# Engineering an antibody Fv against Csx3

The target was Csx3, a CRISPR-associated protein from Sulfurimonadaceae; the sequence used may represent one domain. The binding site consisted largely of loops, bordered by strand and helix residues.

Target sequence: MIIFTSTKSILNSILITFEIEGGITDPEEVFSTPLPDVPQNMGVILSGRGPIWLYARLVHHFHPARWVAIHDPRIGYIVVQSHVKERHEGEILEGVI

Starting Fv: VH: QVQLVQSGAEVKKPGSSVKVSCKASGGSIRNFIISWVRQAPGQGLEWMGWINPKYSNTNYAQKFQGRVIITADESSNTAYMELNSLKSEDTAVYYCAKVREDYDDYFNGGFVFSLDIWGQGTMVTVSS VL: DIVLTQTPLSLPVSLGDQASISCRSSQSLLSSSSRNYIHWYLQKPGQSPKLLIYKTSNLESGVPDRFSGSGSGTDFTLKISRVEAEDLGVYFCSQGGYDLPFTFGAGTKLELK

Structure prediction before any mutation:
Amino acid sequence: MIIFTSTKSILNSILITFEIEGGITDPEEVFSTPLPDVPQNMGVILSGRGPIWLYARLVHHFHPARWVAIHDPRIGYIVVQSHVKERHEGEILEGVI
Amino acid sequence: QVQLVQSGAEVKKPGSSVKVSCKASGGSIRNFIISWVRQAPGQGLEWMGWINPKYSNTNYAQKFQGRVIITADESSNTAYMELNSLKSEDTAVYYCAKVREDYDDYFNGGFVFSLDIWGQGTMVTVSS
Amino acid sequence: DIVLTQTPLSLPVSLGDQASISCRSSQSLLSSSSRNYIHWYLQKPGQSPKLLIYKTSNLESGVPDRFSGSGSGTDFTLKISRVEAEDLGVYFCSQGGYDLPFTFGAGTKLELK
Repeated sequence: MIIFTSTKSILNSILITFEIEGGITDPEEVFSTPLPDVPQNMGVILSGRGPIWLYARLVHHFHPARWVAIHDPRIGYIVVQSHVKERHEGEILEGVI
Repeated sequence: QVQLVQSGAEVKKPGSSVKVSCKASGGSIRNFIISWVRQAPGQGLEWMGWINPKYSNTNYAQKFQGRVIITADESSNTAYMELNSLKSEDTAVYYCAKVREDYDDYFNGGFVFSLDIWGQGTMVTVSS
Repeated sequence: DIVLTQTPLSLPVSLGDQASISCRSSQSLLSSSSRNYIHWYLQKPGQSPKLLIYKTSNLESGVPDRFSGSGSGTDFTLKISRVEAEDLGVYFCSQGGYDLPFTFGAGTKLELK
């Protein structure tokens, strides 16, 4: 089971944290799991331990958000997709909470 | 091989601040994450936070958030840990340590961090 | 935060004994690939900690093969096949990964009877 939590975060964004119960999942579980609603006028920050194809699924789902970033504990939050000029793909966001 | 050498012992009064240095040799601090860990007398180890100088990324343990400042100066190849508003319970040996970054499976976001090289420690005593 | 519980806290031995130290995590460290990792450090009297075993079972360079590590999930073990005088000190287990902070066990003091 995949558990999502959503909280307001920096730069007018929603931080979406996920946790995989038992640490293991498969494509059938992921693609049958309801995902959080896409915020149309905000950024989305994705954080959690999971397989690379789960991250691909999440980024694809949230693509209509103003921008999407991924958490890397070594680097910060990396913008991987943006529809707005003030956020560039590859940009590293600061001010993490 | 990388080595970390820390500044000398300090005696401080409650309410003051301390800034401990950690000088690297055998490699540039730009290329690795430096953690700070403390050990109160007769006690275990407590992680305080880290800096990744390449990205100016810091993370602090919640207990020290607002009191600790970790910085790096690439020109002197030195990391610093500043602890403010000192209390007697802050009496400890303070260590800097290099983070080793490992992956078991990058496809699962499997970051694994250990502390492979340690400084010699800096005793900070807080007493009136 | 992940709590690591070491047992025993004190382990009296004679030289040449086999020693075994346990570390239990408050959360399952299971995953398909990477969540099963504990590190072990040895702190000799008056010295800084030194990395001994990383990623549960990998010996750090220069560590004798009388040391071994094992475990998965919540239960991890460090073993010394024949204790030597240079092995005396405090052993700490630790974890560090995607979710900070790093955490440490309280330590196990390996000492002569």

All structures and binding effects described here were computed, and none should be taken as an experimental finding. Numbering is sequential along each chain. Antibody residues are marked VH or VL, and unmarked residues belong to the target.

The starting Fv gathered around P73 and R74, with CDR-H3 and CDR-L3 also reaching the G48–I52 segment. Each mutant was built on, and compared with, the best design so far, called the template.

## Mutant 1: VH G109N, VL Y98F

VH G109 grazed R49 and G50. VL Y98 lay against G48, R49 and P73 and hydrogen-bonded to Y55 and the G48 and H71 backbones.

With both replacements in place, predicted binding rose, and this mutant became the template. VH N109 bonded to the G50 backbone, while VH N108 stopped doing so. VL F98 kept its packing without the hydroxyl's bonds. The new amide may have anchored CDR-H3, but neither replacement could be credited alone.

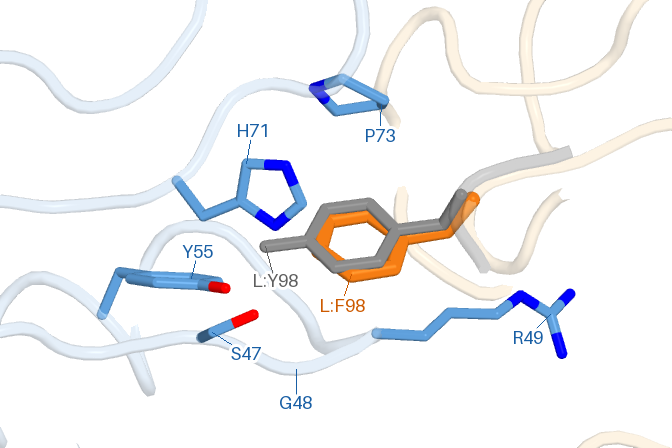
VL Y98F beside G48, R49, Y55, H71 and P73, with the old side chain gray, the new one orange and target residues blue. Throughout, dashed lines are the polar contacts of just the one model drawn; the text follows the consensus of the predictions, so the two can differ.

## Mutant 2: VH F111Y

VH F111, in CDR-H3, rested on D72, P73 and R74.

Modelled binding showed a gain over the template, and the replacement was carried forward. VH Y111 preserved the packing and added hydrogen bonds to D72 and R74. Its hydroxyl, able to both donate and accept, probably suited these oppositely charged neighbours.

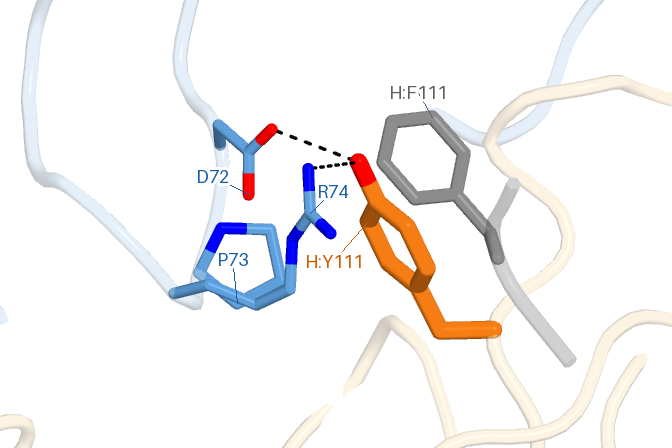
VH F111Y beside D72, P73 and R74.

## Mutant 3: VH E101S, VH Y111W, VL S32G

VH E101 formed a salt bridge with R74, VH Y111 bonded to D72 and R74, and VL S32 bonded to the G22 backbone.

The mutant was classified as affinity-reducing in the prediction and set aside. VH S101 hardly reached R74, VH W111 retained only packing on P73 and R74, and VL G32 merely brushed G23. Losing polar partners around R74 was a plausible cause.

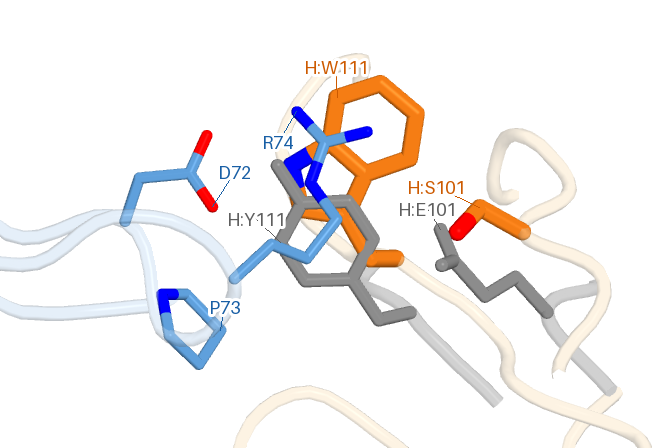
VH Y111W and VH E101S beside D72, P73 and R74.

## Mutant 4: VH N57F, VH D104Y, VL L30R

VH N57 lay against R74 and I75, VH D104 formed a salt bridge with R49, and VL L30 grazed E19.

With these replacements, predicted binding fell sharply. The pose shifted, and VH F57 met I75 and G76. VH Y104 lost the salt bridge, although VL D99 formed one instead. VL R30 contacted E19 but sat near R49, where repulsion between like charges may have contributed.

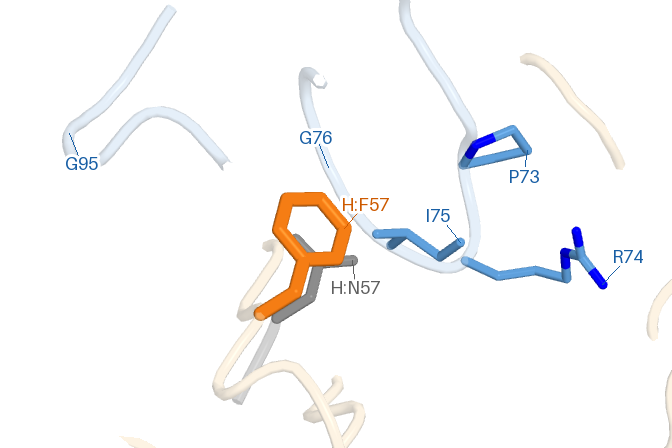
VH N57F beside P73, R74, I75, G76 and G95.

## Mutant 5: VH N57T, VH T58R, VH N59L

In CDR-H2, VH N57 touched R74 and I75, VH T58 grazed G95, and VH N59 bonded to the P73 backbone.

The computed result was a gain in binding, making this the new template. VH T57 bonded to the I75 backbone, VH R58 engaged E94 through a salt bridge and a backbone hydrogen bond, and VH L59 packed against V96 and I97. Together they probably matched the acidic and hydrophobic character of the target's C-terminal tail.

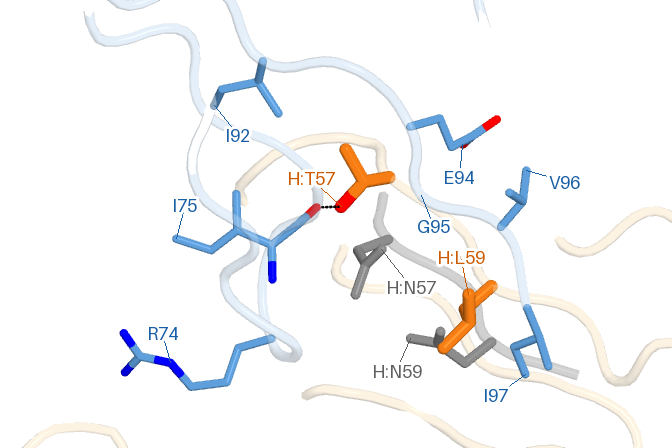
VH N57T and VH N59L beside R74, I75 and E94–I97.

## Mutant 6: VH N109P

VH N109 hydrogen-bonded to the G48 and G50 backbones.

The prediction classed this mutant as strongly affinity-reducing. VH P109 touched Y55 but made neither bond, and VH Y111 slipped off D72. Proline cannot donate hydrogen bonds and restricts the backbone; either property could have explained the loss.

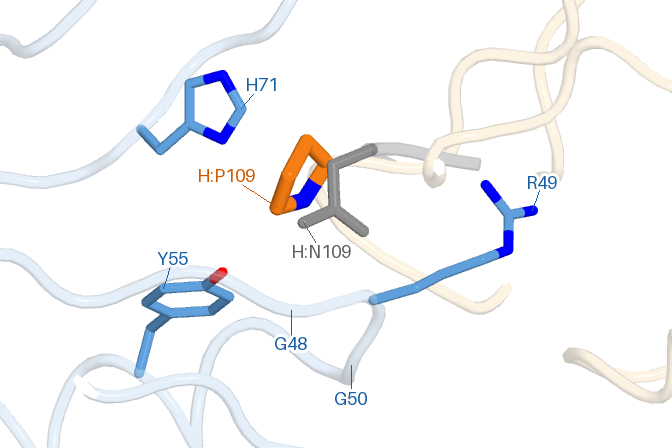
VH N109P beside G48–G50, Y55 and H71.

## Mutant 7: VH I33L, VH R58F, VL S31D

VH I33 packed against R74, VH R58 paired with E94, and VL S31 had no stable contact.

With all three in place, predicted binding dropped steeply. VH L33 still met R74 and VL D31 brushed G22, but VH F58 only skimmed E94 and G95. Nearby packing on I97 also receded, suggesting a loosened hold on the tail.

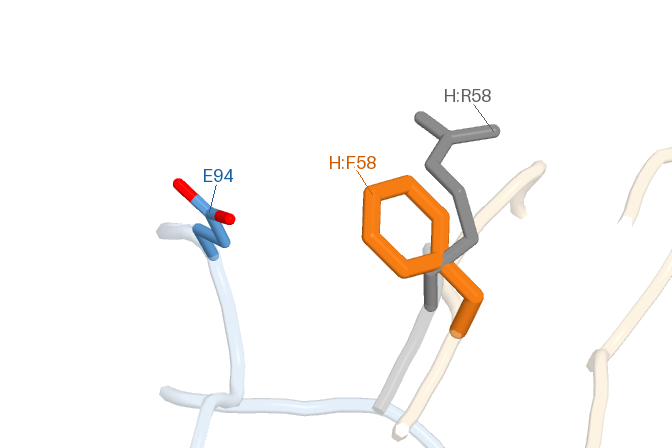
VH R58F beside E94.

## Mutant 8: VH R58T, VH Y111F, VL F98Y

These replacements restored starting residues. VH R58 paired with E94, VH Y111 bonded to D72 and R74, and VL F98 rested on S47–R49 and P73.

Modelled binding was about at parity with the template, which was retained. VH T58 lacked the salt bridge but still hydrogen-bonded to E94. VH F111 lost its hydrogen bonds, while VL Y98 regained those to G48, Y55 and H71. Gains and losses may have cancelled.

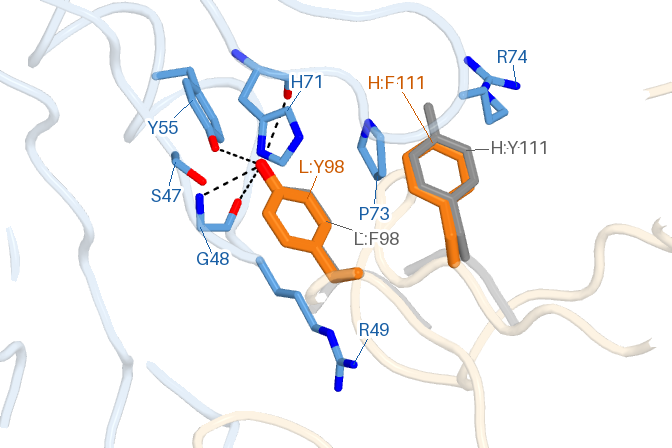
VL F98Y and VH Y111F beside S47–R49, Y55, H71, P73 and R74.

## Mutant 9: VH N108D, VL E60Y

VH N108 lay against I52, while VL E60, in CDR-L2, made no lasting contact.

The computed classification was strongly affinity-reducing. VH D108 kept the packing and added a bond to the I52 backbone, and VL Y60 stayed clear of the target. These contacts did not explain the loss.

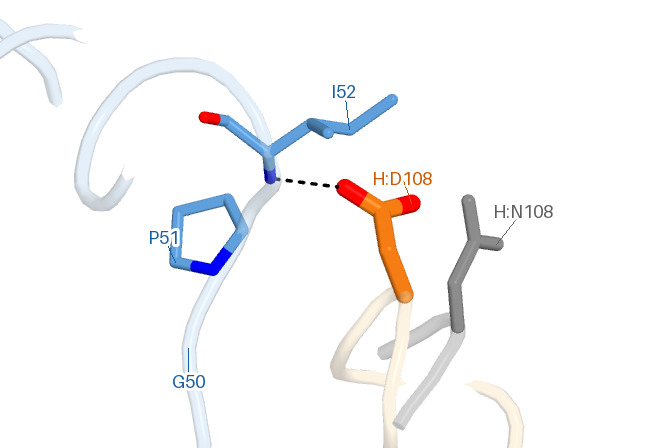
VH N108D beside G50, P51 and I52.

## Mutant 10: VH L59F, VL P101F

VH L59 packed against V96 and I97, and VL P101 against I97.

With both phenylalanines in place, predicted binding fell markedly. VH F59 spread across G76, Y77, E94, G95 and I97, and VL F101 still met I97. However, VH D104 lost R49 and VH Y111 lost D72. Added bulk at the tail may have disturbed these more distant contacts.

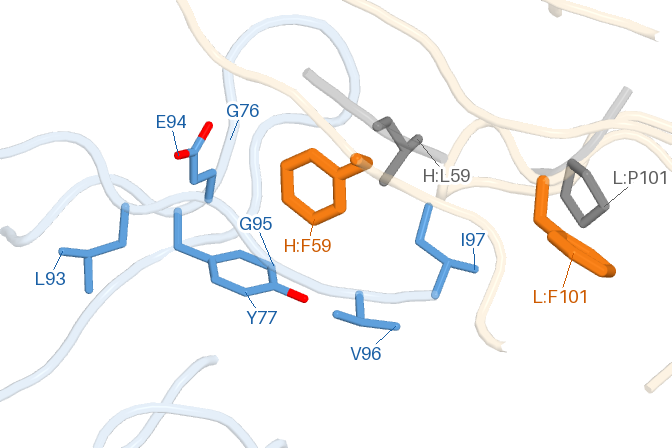
VH L59F and VL P101F beside G76, Y77 and L93–I97.

## Mutant 11: VL N58E

VL N58, in CDR-L2, had no stable contact with the target.

Predicted binding was roughly equal to that of the template, which stayed unchanged. VL E58 also found no partner, so its charge was probably too remote to matter.

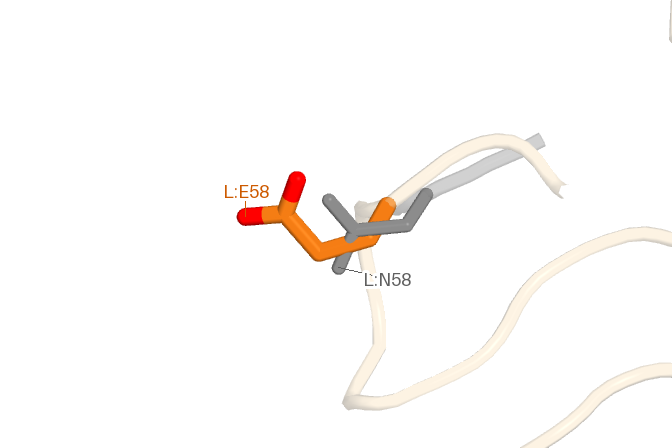
VL N58E, with no target residue near enough to be drawn.

## Mutant 12: VH F113E, VL S32T, VL S33V

VH F113 rested on P73 and R74, VL S32 made no lasting contact, and VL S33 grazed G22 and G23.

The mutant was predicted to be strongly affinity-reducing. Its position on the target could not be modelled reliably, leaving no contacts to interpret. Exchanging an aromatic ring for a charge against P73 was a possible cause.

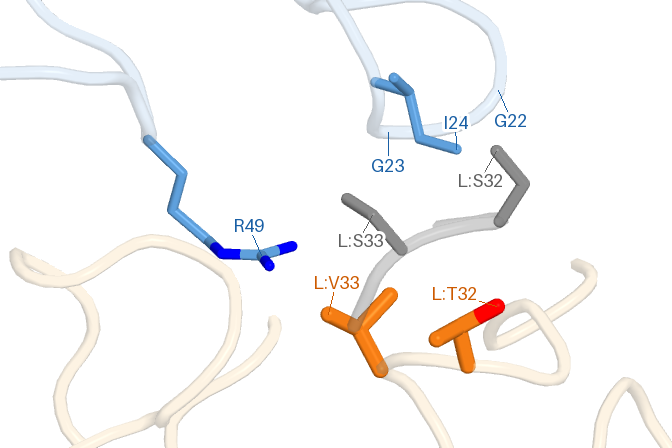
VL S32T and VL S33V, laid onto the template's pose, beside G22–I24 and R49.

## Mutant 13: VH N108D, VL N58E

VH N108 touched I52, and VL N58 lay outside the interface.

With this pair in place, predicted binding stayed about level, and the template was kept. VH D108 only brushed I52, and VL E58 remained unpaired. Aspartate thus seemed tolerable here, pointing to VL E60Y, alone or in combination, as the problem in mutant 9.

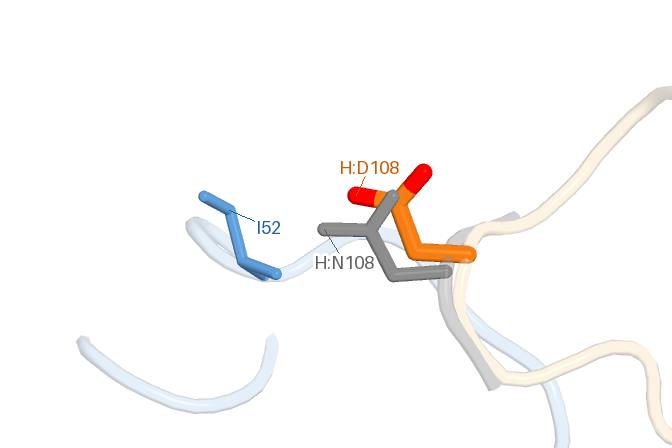
VH N108D beside I52.

## Mutant 14: VH Y55V, VH T57P

VH Y55 covered I75 and I92, while VH T57 packed against I75 and bonded to its backbone.

Modelled binding showed a large loss relative to the template. Both new residues touched I75, but VH V55 fell short of I92 and VH P57 made no hydrogen bond. Contacts with R74, V96 and D72 were lost elsewhere, suggesting that a smaller side chain and a stiffer loop fitted less well.

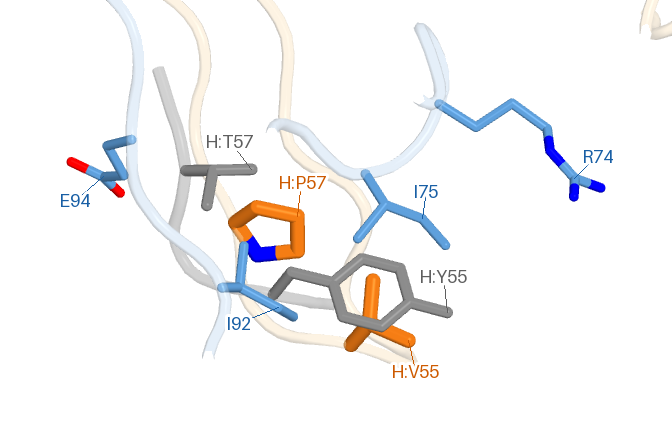
VH T57P and VH Y55V beside R74, I75, I92 and E94.

## Mutant 15: VH F107Y, VH Y111I, VL S32Y

VH F107 packed against I20 and R49–P51, VH Y111 bonded to D72 and R74, and VL S32 had no stable partner.

The predicted classification was strongly affinity-reducing. VL Y32 made extensive contacts, including I20 and the R49 and G50 backbones. Meanwhile, VH Y107 kept only G50 and P51, VH I111 lost its hydrogen bonds, and VH D104 lost R49. The new CDR-L1 ring may have competed with CDR-H3 for the same surface.

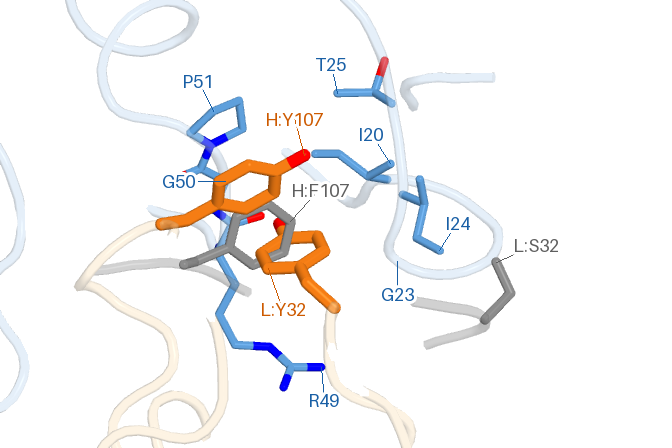
VH F107Y and VL S32Y beside I20, G23–T25 and R49–P51.

## Mutant 16: VH E101D, VH N109Y, VL L100V

VH E101 packed and formed a salt bridge with R74, VH N109 bonded to G48 and G50, and VL L100 grazed P73 and I97.

With these replacements, predicted binding fell substantially. VH D101 kept the salt bridge without the packing, VH Y109 only skimmed R49–I52, and VL V100 lost contact. As in mutant 6, losing the bonds to the glycine backbones probably contributed.

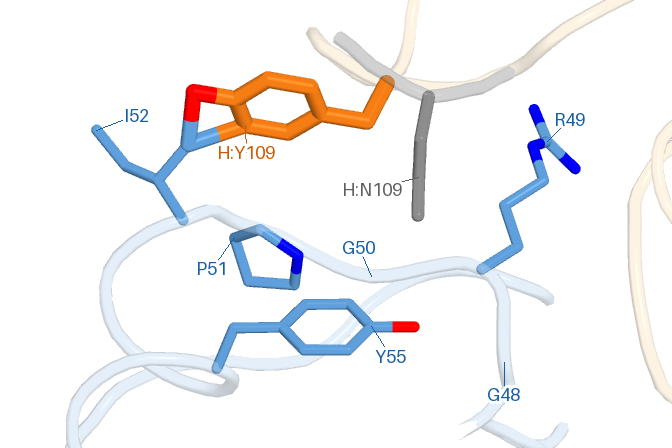
VH N109Y beside G48–I52 and Y55.

## Mutant 17: VL S31A, VL L100Y

VL S31 made no lasting contact, and VL L100 lightly touched P73 and I97.

The computed outcome was a large loss of binding against the template. VL A31 brushed G23, and VL Y100 bonded to the P73 backbone. VH N109 traded G50 for Y55 and H71, VH D104 lost R49, and VH L59 lost V96. The larger ring may have displaced its neighbours.

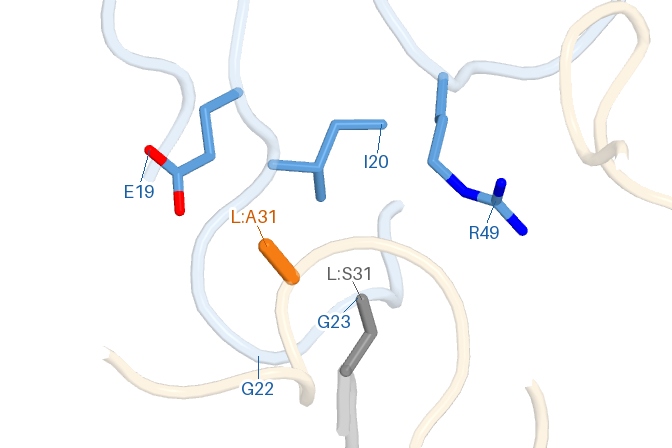
VL S31A beside E19, I20, G22, G23 and R49.

## The resulting design and the target's preferences

Mutant 5 was the best design, carrying VH N57T, T58R, N59L, G109N and F111Y with VL Y98F. Its predicted binding far exceeded that of the starting Fv, and its interface was modelled with moderate confidence.

Final Fv: VH: QVQLVQSGAEVKKPGSSVKVSCKASGGSIRNFIISWVRQAPGQGLEWMGWINPKYSTRLYAQKFQGRVIITADESSNTAYMELNSLKSEDTAVYYCAKVREDYDDYFNNGYVFSLDIWGQGTMVTVSS VL: DIVLTQTPLSLPVSLGDQASISCRSSQSLLSSSSRNYIHWYLQKPGQSPKLLIYKTSNLESGVPDRFSGSGSGTDFTLKISRVEAEDLGVYFCSQGGFDLPFTFGAGTKLELK

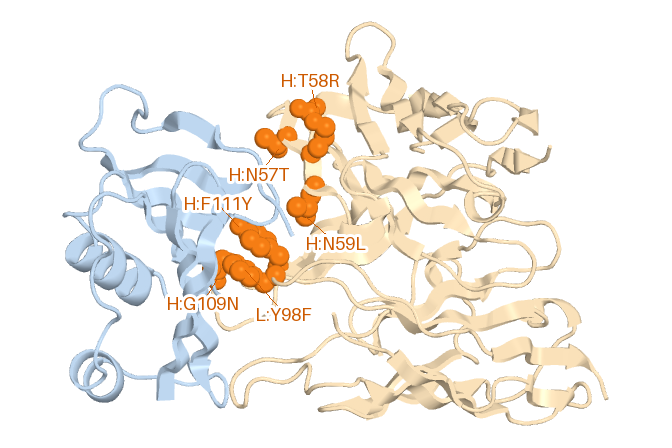
The final complex, with the target pale blue, the Fv pale orange and side chains that differ from the start as orange spheres.

Around D72–R74, the predictions favored aromatic residues at VH 111 and VH 113, preferably tyrosine at the former, with glutamate at VH 101 facing R74. The G48–P51 loop suited a compact hydrogen-bond donor at VH 109, aspartate at VH 104 for R49, and rings at VH 107 and VL 98. Near I75 and the tail, they favored tyrosine at VH 55, threonine at VH 57, a polar partner for E94 at VH 58, and leucine at VH 59. Many of these preferences were inferred from combined replacements.

The predictions disfavored proline at VH 109 and, less certainly, at VH 57, positive charge near R49, and loss of the ring at VH 113. They also argued against extra bulk at VH 59, VL 32, VL 100 or VL 101, where larger rings accompanied the loss of established contacts elsewhere.